The target is a glutathione transferase from the plant family Asteraceae: MPNDAYEKAQARFWVKFIAEKCHRAIFKVISSHGEEQAVAEAHEQLQFLENELNVRGNKFFGGDNIGLVDICAGYTVFWAGAAEEAIGTEVVVTKDKFPKIREWCDNCINCQVVKDGLPPRESLVAYYKGWFGKP

The starting design is a minibinder of 67 residues: GITEDDLDELEEIQAAEVIKMMKEAREEADKNGDSKKKKPQIAFIKMFLLWFTKLLELLKAVLKKQQ

Computed backbone of the complex, before any changes:
């Protein structure tokens, strides 16, 4: 049988990968206003996650229920999208290249537990504009 | 299921990476003498962590009510 040890190890690996590689790369794209090399690096790291989501084929990372990986990164597109809108950069996690990541994030942010913890998108955009939007 | 210890570990992993990125951004700004242009980037990174931490606190509260 699949055991909790293997699934826990997988969850820990992907949490660390997402935090250290995917989120870091996305932050660099936004910080550089979409520099081509930063975008290419982000796409390279995101491709690993996209591939894993395709192989798993689940609604959430580990199955039918929200889990630790989903809580870690299931709202990455939400946060990145608000920042991208606020500073006027192009979308990093494009639908044509990363349809599974986008579908997965949408599933996660529509989960009631996650939804209750997220700010309204417009409020987040306005907050980032307050920091960046002094033209 | 997901436990409070799991959420604490997740917070530690994410916070460590955010702190590292903020330190790197400060060092680059000091080298270039352009701290004004790095303030928005640092604020973006810091805000991501602050909201992530608030989400984890809400989830911990939900877990406690389920006990």
């Amino acid at each position: 049988m699949p055991n909790d040890a293997y699934e826990k190890a997988q969850a820990r690996f992907w949490v660390k990968f997402i935090a250290e590689k995917c989120h870091r790369a996305i932050f660099k794209v936004i910080s550089s206003h979409g520099e081509e090399q930063a975008v290419a690096e982000a796409h390279e790291q995101l491709q690993f996650l996209e591939n894993e989501l395709n192989v798993r084929g689940n609604k959430f990372f580990g199955g039918d229920n929200i889990g630790l990986v989903d809580i870690c990164a299931g709202y990455t597109v939400f946060w990145a999208g608000a920042a991208e809108e606020a500073i006027g950069t192009e979308v990093v996690v494009t639908k044509d290249k990363f349809p599974k990541i986008r579908e997965w994030c949408d599933n996660c942010i529509n989960c009631q537990v996650v939804k209750d913890g997220l700010p309204p998108r417009e409020s987040l955009v306005a907050y980032y504009k307050g920091w960046f939007g002094k033209p | 299921g997901i436990t409070e210890d799991d959420l604490d570990e997740l917070e530690e992993i994410q916070a460590a990476e955010v702190i590292k990125m903020m330190k790197e951004a400060r060092e680059e700004a000091d080298k270039n003498g352009d701290s004004k242009k790095k303030k928005p980037q640092i604020a973006f990174i810091k805000m991501f962590l602050l909201w992530f931490t608030k989400l984890l606190e809400l989830l911990k509260a939900v877990l406690k009510k389920q006990q």

The site is mostly helical. On the target, a nonpolar stretch around V15, L68, I71 and C72 leads to an aromatic surface that includes H23, F27, Y75, W79, Y127, Y128, W131 and F132, with charged R12, E20 and R24 alongside. The binder lays two helices across it.

All structures and outcomes here come from computational prediction of the interface, not from measurement. Each trial makes substitutions in the binder and is compared with the incumbent, the best design so far.

## Trial 1

Problem: What happens with M21→I in helix 1, plus M47→F and F48→W in helix 2?

Solution: The modelled interface deteriorates sharply, and the variant cannot be placed reliably. Originally, M21 rests on target R24 and F27, M47 on Y127 and Y128, and F48 on H23 and W79. Larger rings and a branched side chain may crowd this surface, though no single substitution can be blamed.

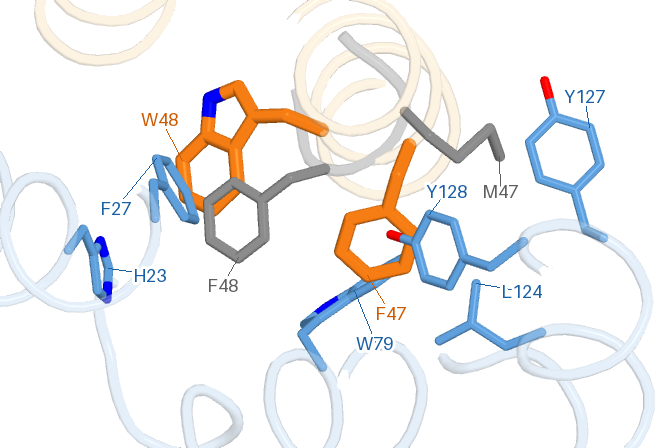
F48→W and M47→F, overlaid on the earlier pose near target H23, W79, Y127 and Y128, with old side chains gray, new ones orange and target residues blue. Dashes in these pictures mark polar contacts in a single prediction; a bond that most other predictions lack is treated as absent in the text.

## Trial 2

Problem: How do L7→W in helix 1 and L59→Q in helix 2 fare?

Solution: The pair is predicted to be very damaging, leaving the binder's position uncertain. L7 normally touches target L68, and L59 meets I71 and V113. Leucine suits such aliphatic neighbours, whereas tryptophan may be too bulky or glutamine too polar.

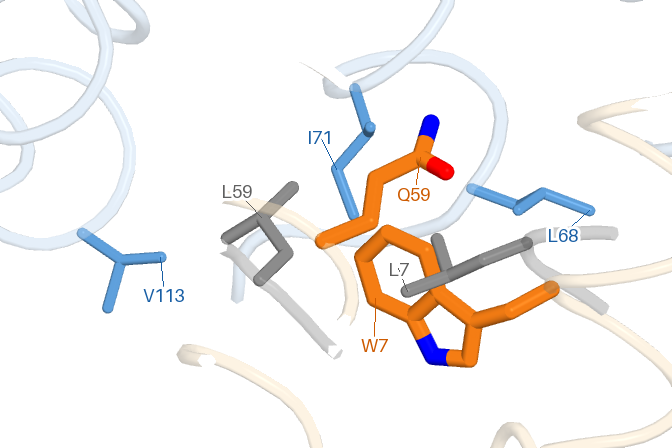
L59→Q and L7→W, overlaid on the earlier pose beside target L68, I71 and V113.

## Trial 3

Problem: What does Q41→S do in helix 2?

Solution: The variant is predicted to bind worse, with no dependable placement. Q41 only grazes target S31 and F132, so its contacts do not explain the loss. Serine's weaker preference for helices is one possibility.

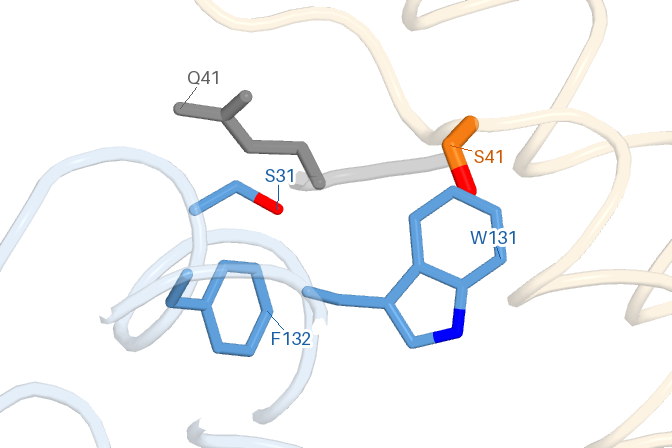
Q41→S, overlaid on the earlier pose near target S31, W131 and F132.

## Trial 4

Problem: What follows from I2→F in the opening loop, E24→W in helix 1 and L59→M in helix 2?

Solution: The modelled interface deteriorates, and the binding geometry is unresolved. In the incumbent, I2 lies against target G67 and L68, L59 against I71 and V113, and E24 forms a salt bridge with target R24. Tryptophan cannot supply that charge pairing, a plausible but unisolated cause.

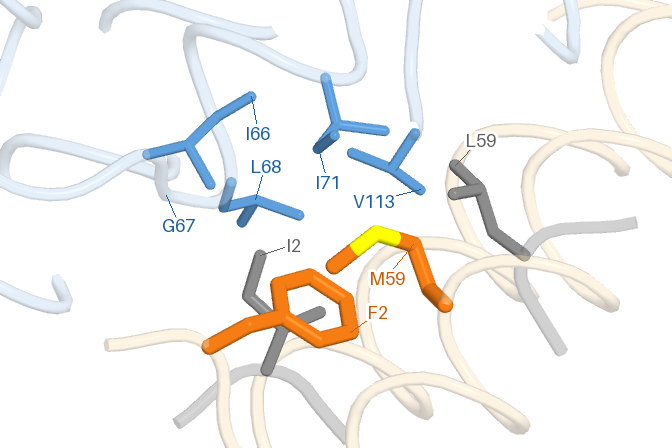
I2→F and L59→M beside target G67, L68, I71 and V113.

## Trial 5

Problem: What if I2→V, E9→D and L58→V shorten side chains in the loop and both helices?

Solution: The set is predicted to be tolerated, with little change, so the incumbent stays. V2 keeps target G67 but loses L68. D9 gives up packing against target R12 while retaining the salt bridge, and V58 adds target G117 to its contact with D116. Preserving each residue's chemical character seems sufficient here.

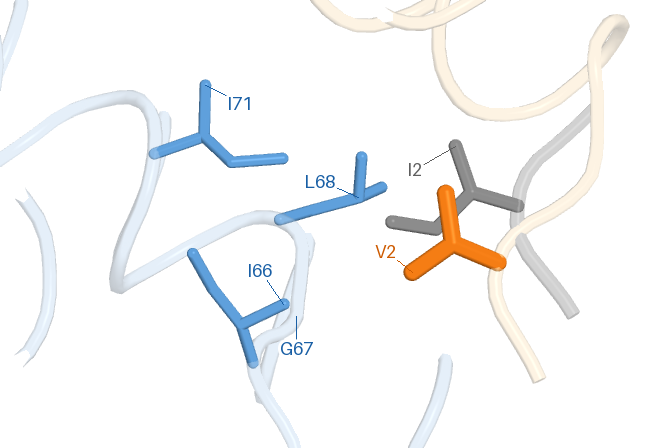
I2→V near target I66, G67, L68 and I71.

## Trial 6

Problem: Does I45→L, a swap of isomers in helix 2, make a difference?

Solution: The modelled interface improves, and L45 is carried forward. Both residues lean on target F27, but binder M21 now also reaches target H23, and M47 reaches W79. Leucine branches farther from the backbone and suits helices better, which may help its neighbours settle.

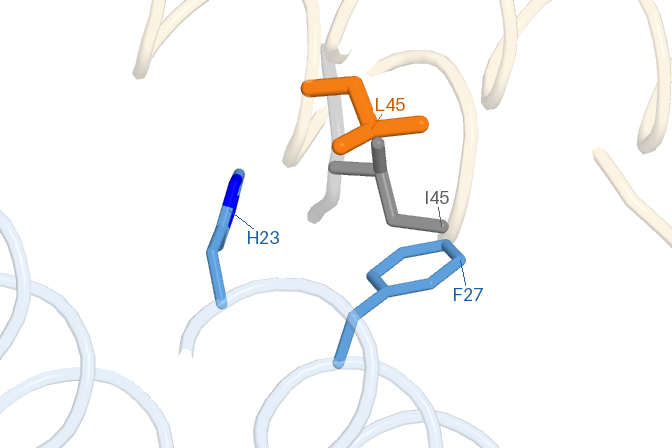
I45→L beside target H23 and F27.

## Trial 7

Problem: How does the design respond to E17→K in helix 1 and F48→M in helix 2?

Solution: It is predicted to bind worse. E17 sits near the like charge of target E20 but forms a salt bridge with R24; K17 pairs with E20 instead. M48 retains target H23, Y75 and W79 but loses the contact F48 makes with T76. Either the changed pairing or the missing ring could be responsible.

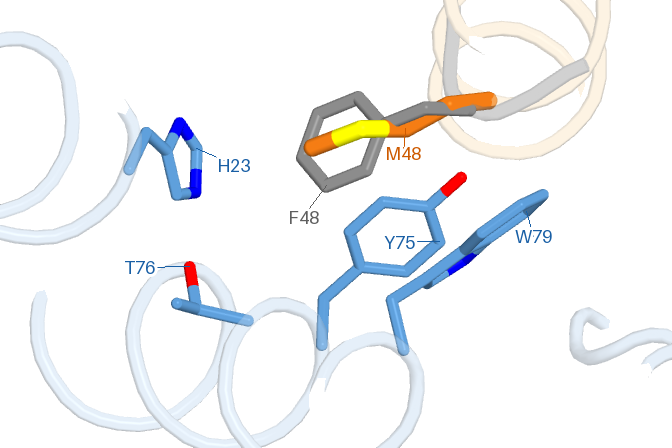
F48→M among target H23, Y75, T76 and W79.

## Trial 8

Problem: What comes of Q41→E and W51→G, both in helix 2?

Solution: The pair is predicted to be advantageous and joins the incumbent. Q41 by now touches target F27, and E41 adds S31. W51 covers target Y75, W79, G117, L118 and P119, whereas G51 only brushes Y75 and W79. Binder M47 picks up target Y128, while K20 approaches the like charge of target R24.

Removing tryptophan might let the helix seat more comfortably, although glutamate could account for the gain. An extensively contacting side chain can evidently be dispensable.

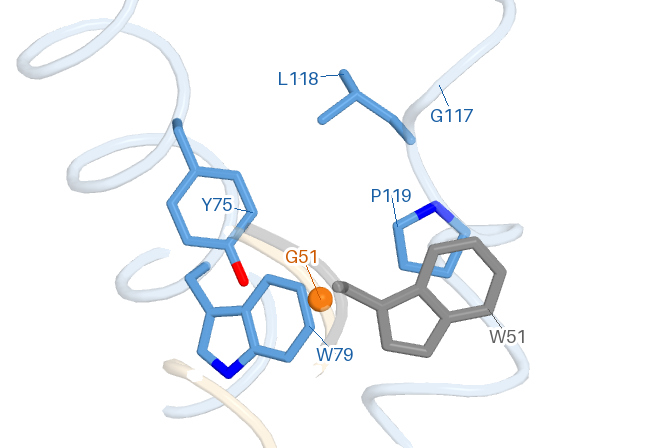
W51→G near target Y75, W79, G117, L118 and P119.

## Trial 9

Problem: What is the effect of F44→D with M47→L in helix 2?

Solution: Predicted binding is much worse. F44 nestles among target F27, I30, W79, A83, Y128 and F132. D44 keeps F27, Y128 and F132 and hydrogen-bonds to Y128, while L47 loses methionine's contact with target W79. Binder E9 and M21 also lose packing on target R12 and H23. A charge among these rings may be costly, or leucine may lack the necessary reach.

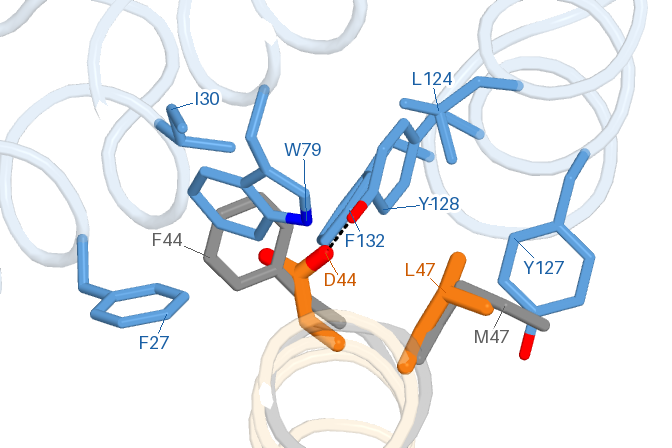
F44→D and M47→L near target F27, I30, W79, Y127, Y128 and F132.

## Trial 10

Problem: What does I13→P do within helix 1?

Solution: The modelled interface deteriorates greatly. I13 lies against target V15 and K16, but proline holds no consistent contact. Binder E9 and M21 again lose packing on target R12 and H23. Proline lacks the amide hydrogen used in helical hydrogen bonds, so distortion probably spreads along the helix.

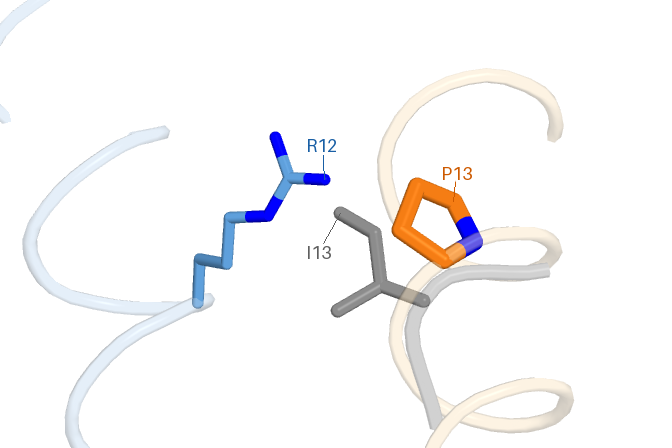
I13→P with target R12, the old binder overlaid on the new pose.

## Trial 11

Problem: How do L10→K in helix 1, and F52→K and L58→F in helix 2, work together?

Solution: They are predicted to be highly damaging, and no convincing complex emerges. In the incumbent, L10 contacts target V15 and C72, F52 packs against Y75 with a backbone hydrogen bond, and L58 touches D116. Burying lysines on largely nonpolar surface is a likely penalty, though the added ring may contribute.

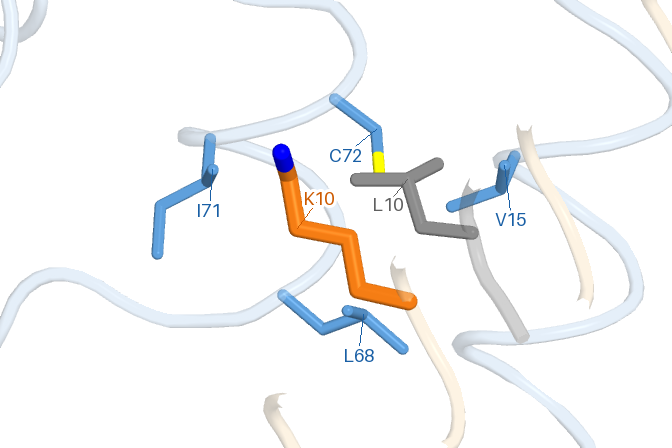
L10→K near target V15, L68, I71 and C72.

## Trial 12

Problem: What happens when Q14→M in helix 1 accompanies P40→K and F44→D in helix 2?

Solution: The variant is predicted to bind better and becomes the incumbent. M14 packs against target A19, which Q14 only skims. P40 touches target W131 and F132; K40 keeps W131 and hydrogen-bonds to its backbone. D44 abandons the ring's broad packing for a hydrogen bond to target Y127, and binder M47 loses Y128.

F44→D also appears in trial 9, so its effect seems to depend on context. Retaining M47, or replacing the nearby proline, may accommodate aspartate, but no substitution earns individual credit.

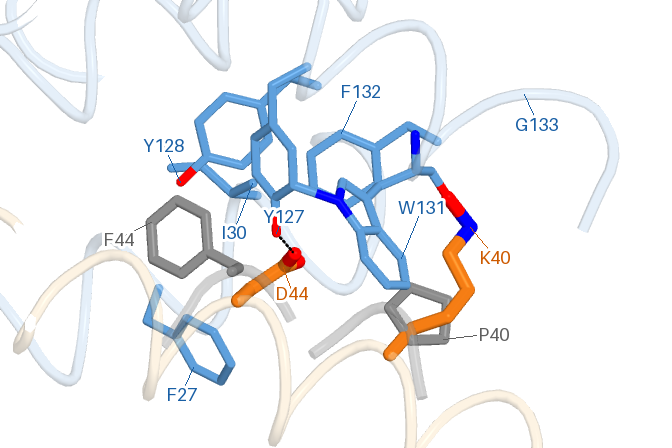
F44→D and P40→K near target F27, Y127, Y128, W131 and F132.

## Trial 13

Problem: How does F48→L fare alone in helix 2?

Solution: The modelled interface deteriorates severely. Leucine keeps target H23, Y75 and W79 and the backbone hydrogen bond to Y75, but misses T76. Binder E41 also loses target S31. This isolated substitution suggests that hydrophobicity is not enough: phenylalanine's flat ring probably fills the aromatic pocket better.

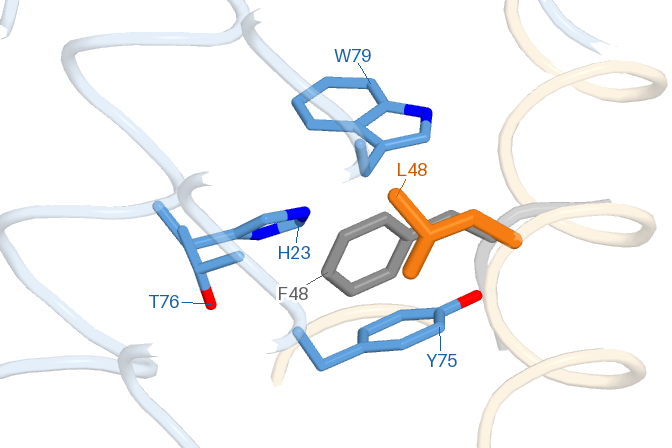
F48→L among target H23, Y75, T76 and W79.

## Trial 14

Problem: What results from E17→T in helix 1 with F48→R in helix 2?

Solution: Predicted binding is worse. T17 still touches target A19 and E20 but has no salt bridge to R24. R48 keeps target W79 and the backbone bond to Y75, and hydrogen-bonds to Y128, yet loses packing on H23, Y75 and T76. Binder D44 gains target W131 as E41 loses S31. The new contacts apparently fail to compensate.

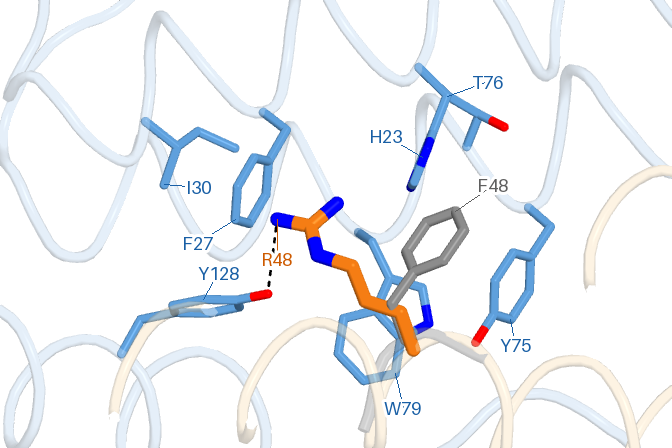
R48 replacing F48 near target H23, Y75, T76, W79 and Y128.

## Trial 15

Problem: What do L7→E and E17→D in helix 1 do alongside L58→M in helix 2?

Solution: The combination is predicted to be very damaging, with no trustworthy placement. Beforehand, L7 lightly touches target L68 and I71, E17 pairs with R24, and L58 meets D116. Glutamate may be unwelcome beside the aliphatic patch, or aspartate too short to reach R24; the cause remains open.

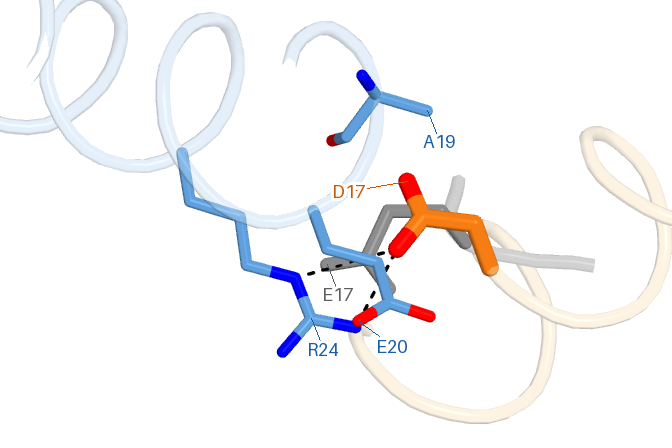
E17→D near target A19, E20 and R24.

## Trial 16

Problem: What is the outcome of I2→V in the loop, with L45→Q and F52→M in helix 2?

Solution: The design is predicted to bind far worse. V2 loses target G67 and just grazes L68. Q45 still touches target F27, but with a polar group. M52 leaves target C72 and Y75, including the backbone hydrogen bond, for H23, T76 and W79. Binder F48 gains target F27 while E41 loses it. Since I2→V is tolerated in trial 5, the helix 2 substitutions are the likelier causes.

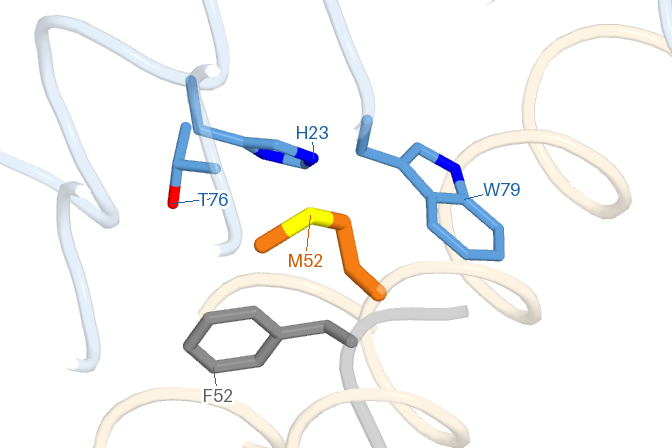
F52→M near target H23, T76 and W79, the old binder overlaid on the new pose.

## The resulting design

The overall best comes from trial 12 and carries Q14→M, P40→K, Q41→E, F44→D, I45→L and W51→G. Its interface is confidently modelled, and it is predicted to bind far better than the starting design.

Its sequence is: GITEDDLDELEEIMAAEVIKMMKEAREEADKNGDSKKKKKEIADLKMFLLGFTKLLELLKAVLKKQQ

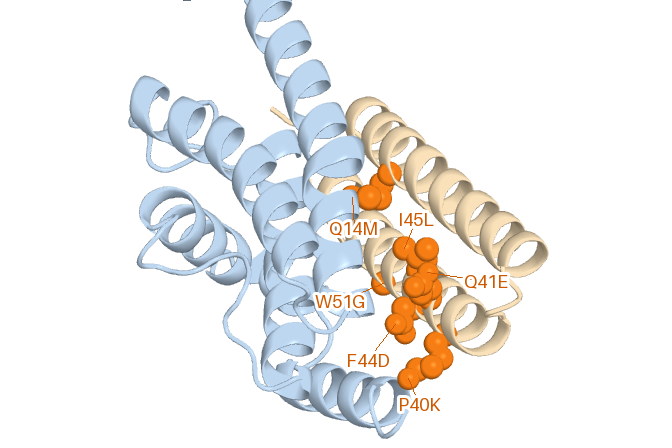
The whole final complex, with the target pale blue, the binder pale orange and side chains that differ from the start as orange spheres.

## What this target wants

The predictions favor a hydrophobic centre with closely fitting shapes. Single substitutions give the clearest evidence: phenylalanine at binder position 48, among target H23, Y75, T76 and W79; leucine at 45, against target F27; and isoleucine rather than proline at 13, against target V15 and K16.

Combined trials support, less directly, keeping binder F52 on target Y75, flexible M21 and M47 against the aromatic surface, and L10 and L59 on the aliphatic patch. They also favor acidic side chains at binder 9, facing target R12, and at 17 and 24, facing target R24. Near target Y127 and W131, hydrogen-bonding K40 and D44 are favored together with M14, while position 51 needs no large side chain when paired with E41.

The predictions argue against proline within helix 1, serine at binder 41, replacing the ring at 48, and putting charges at 10 and 52 or extra bulk across the centre.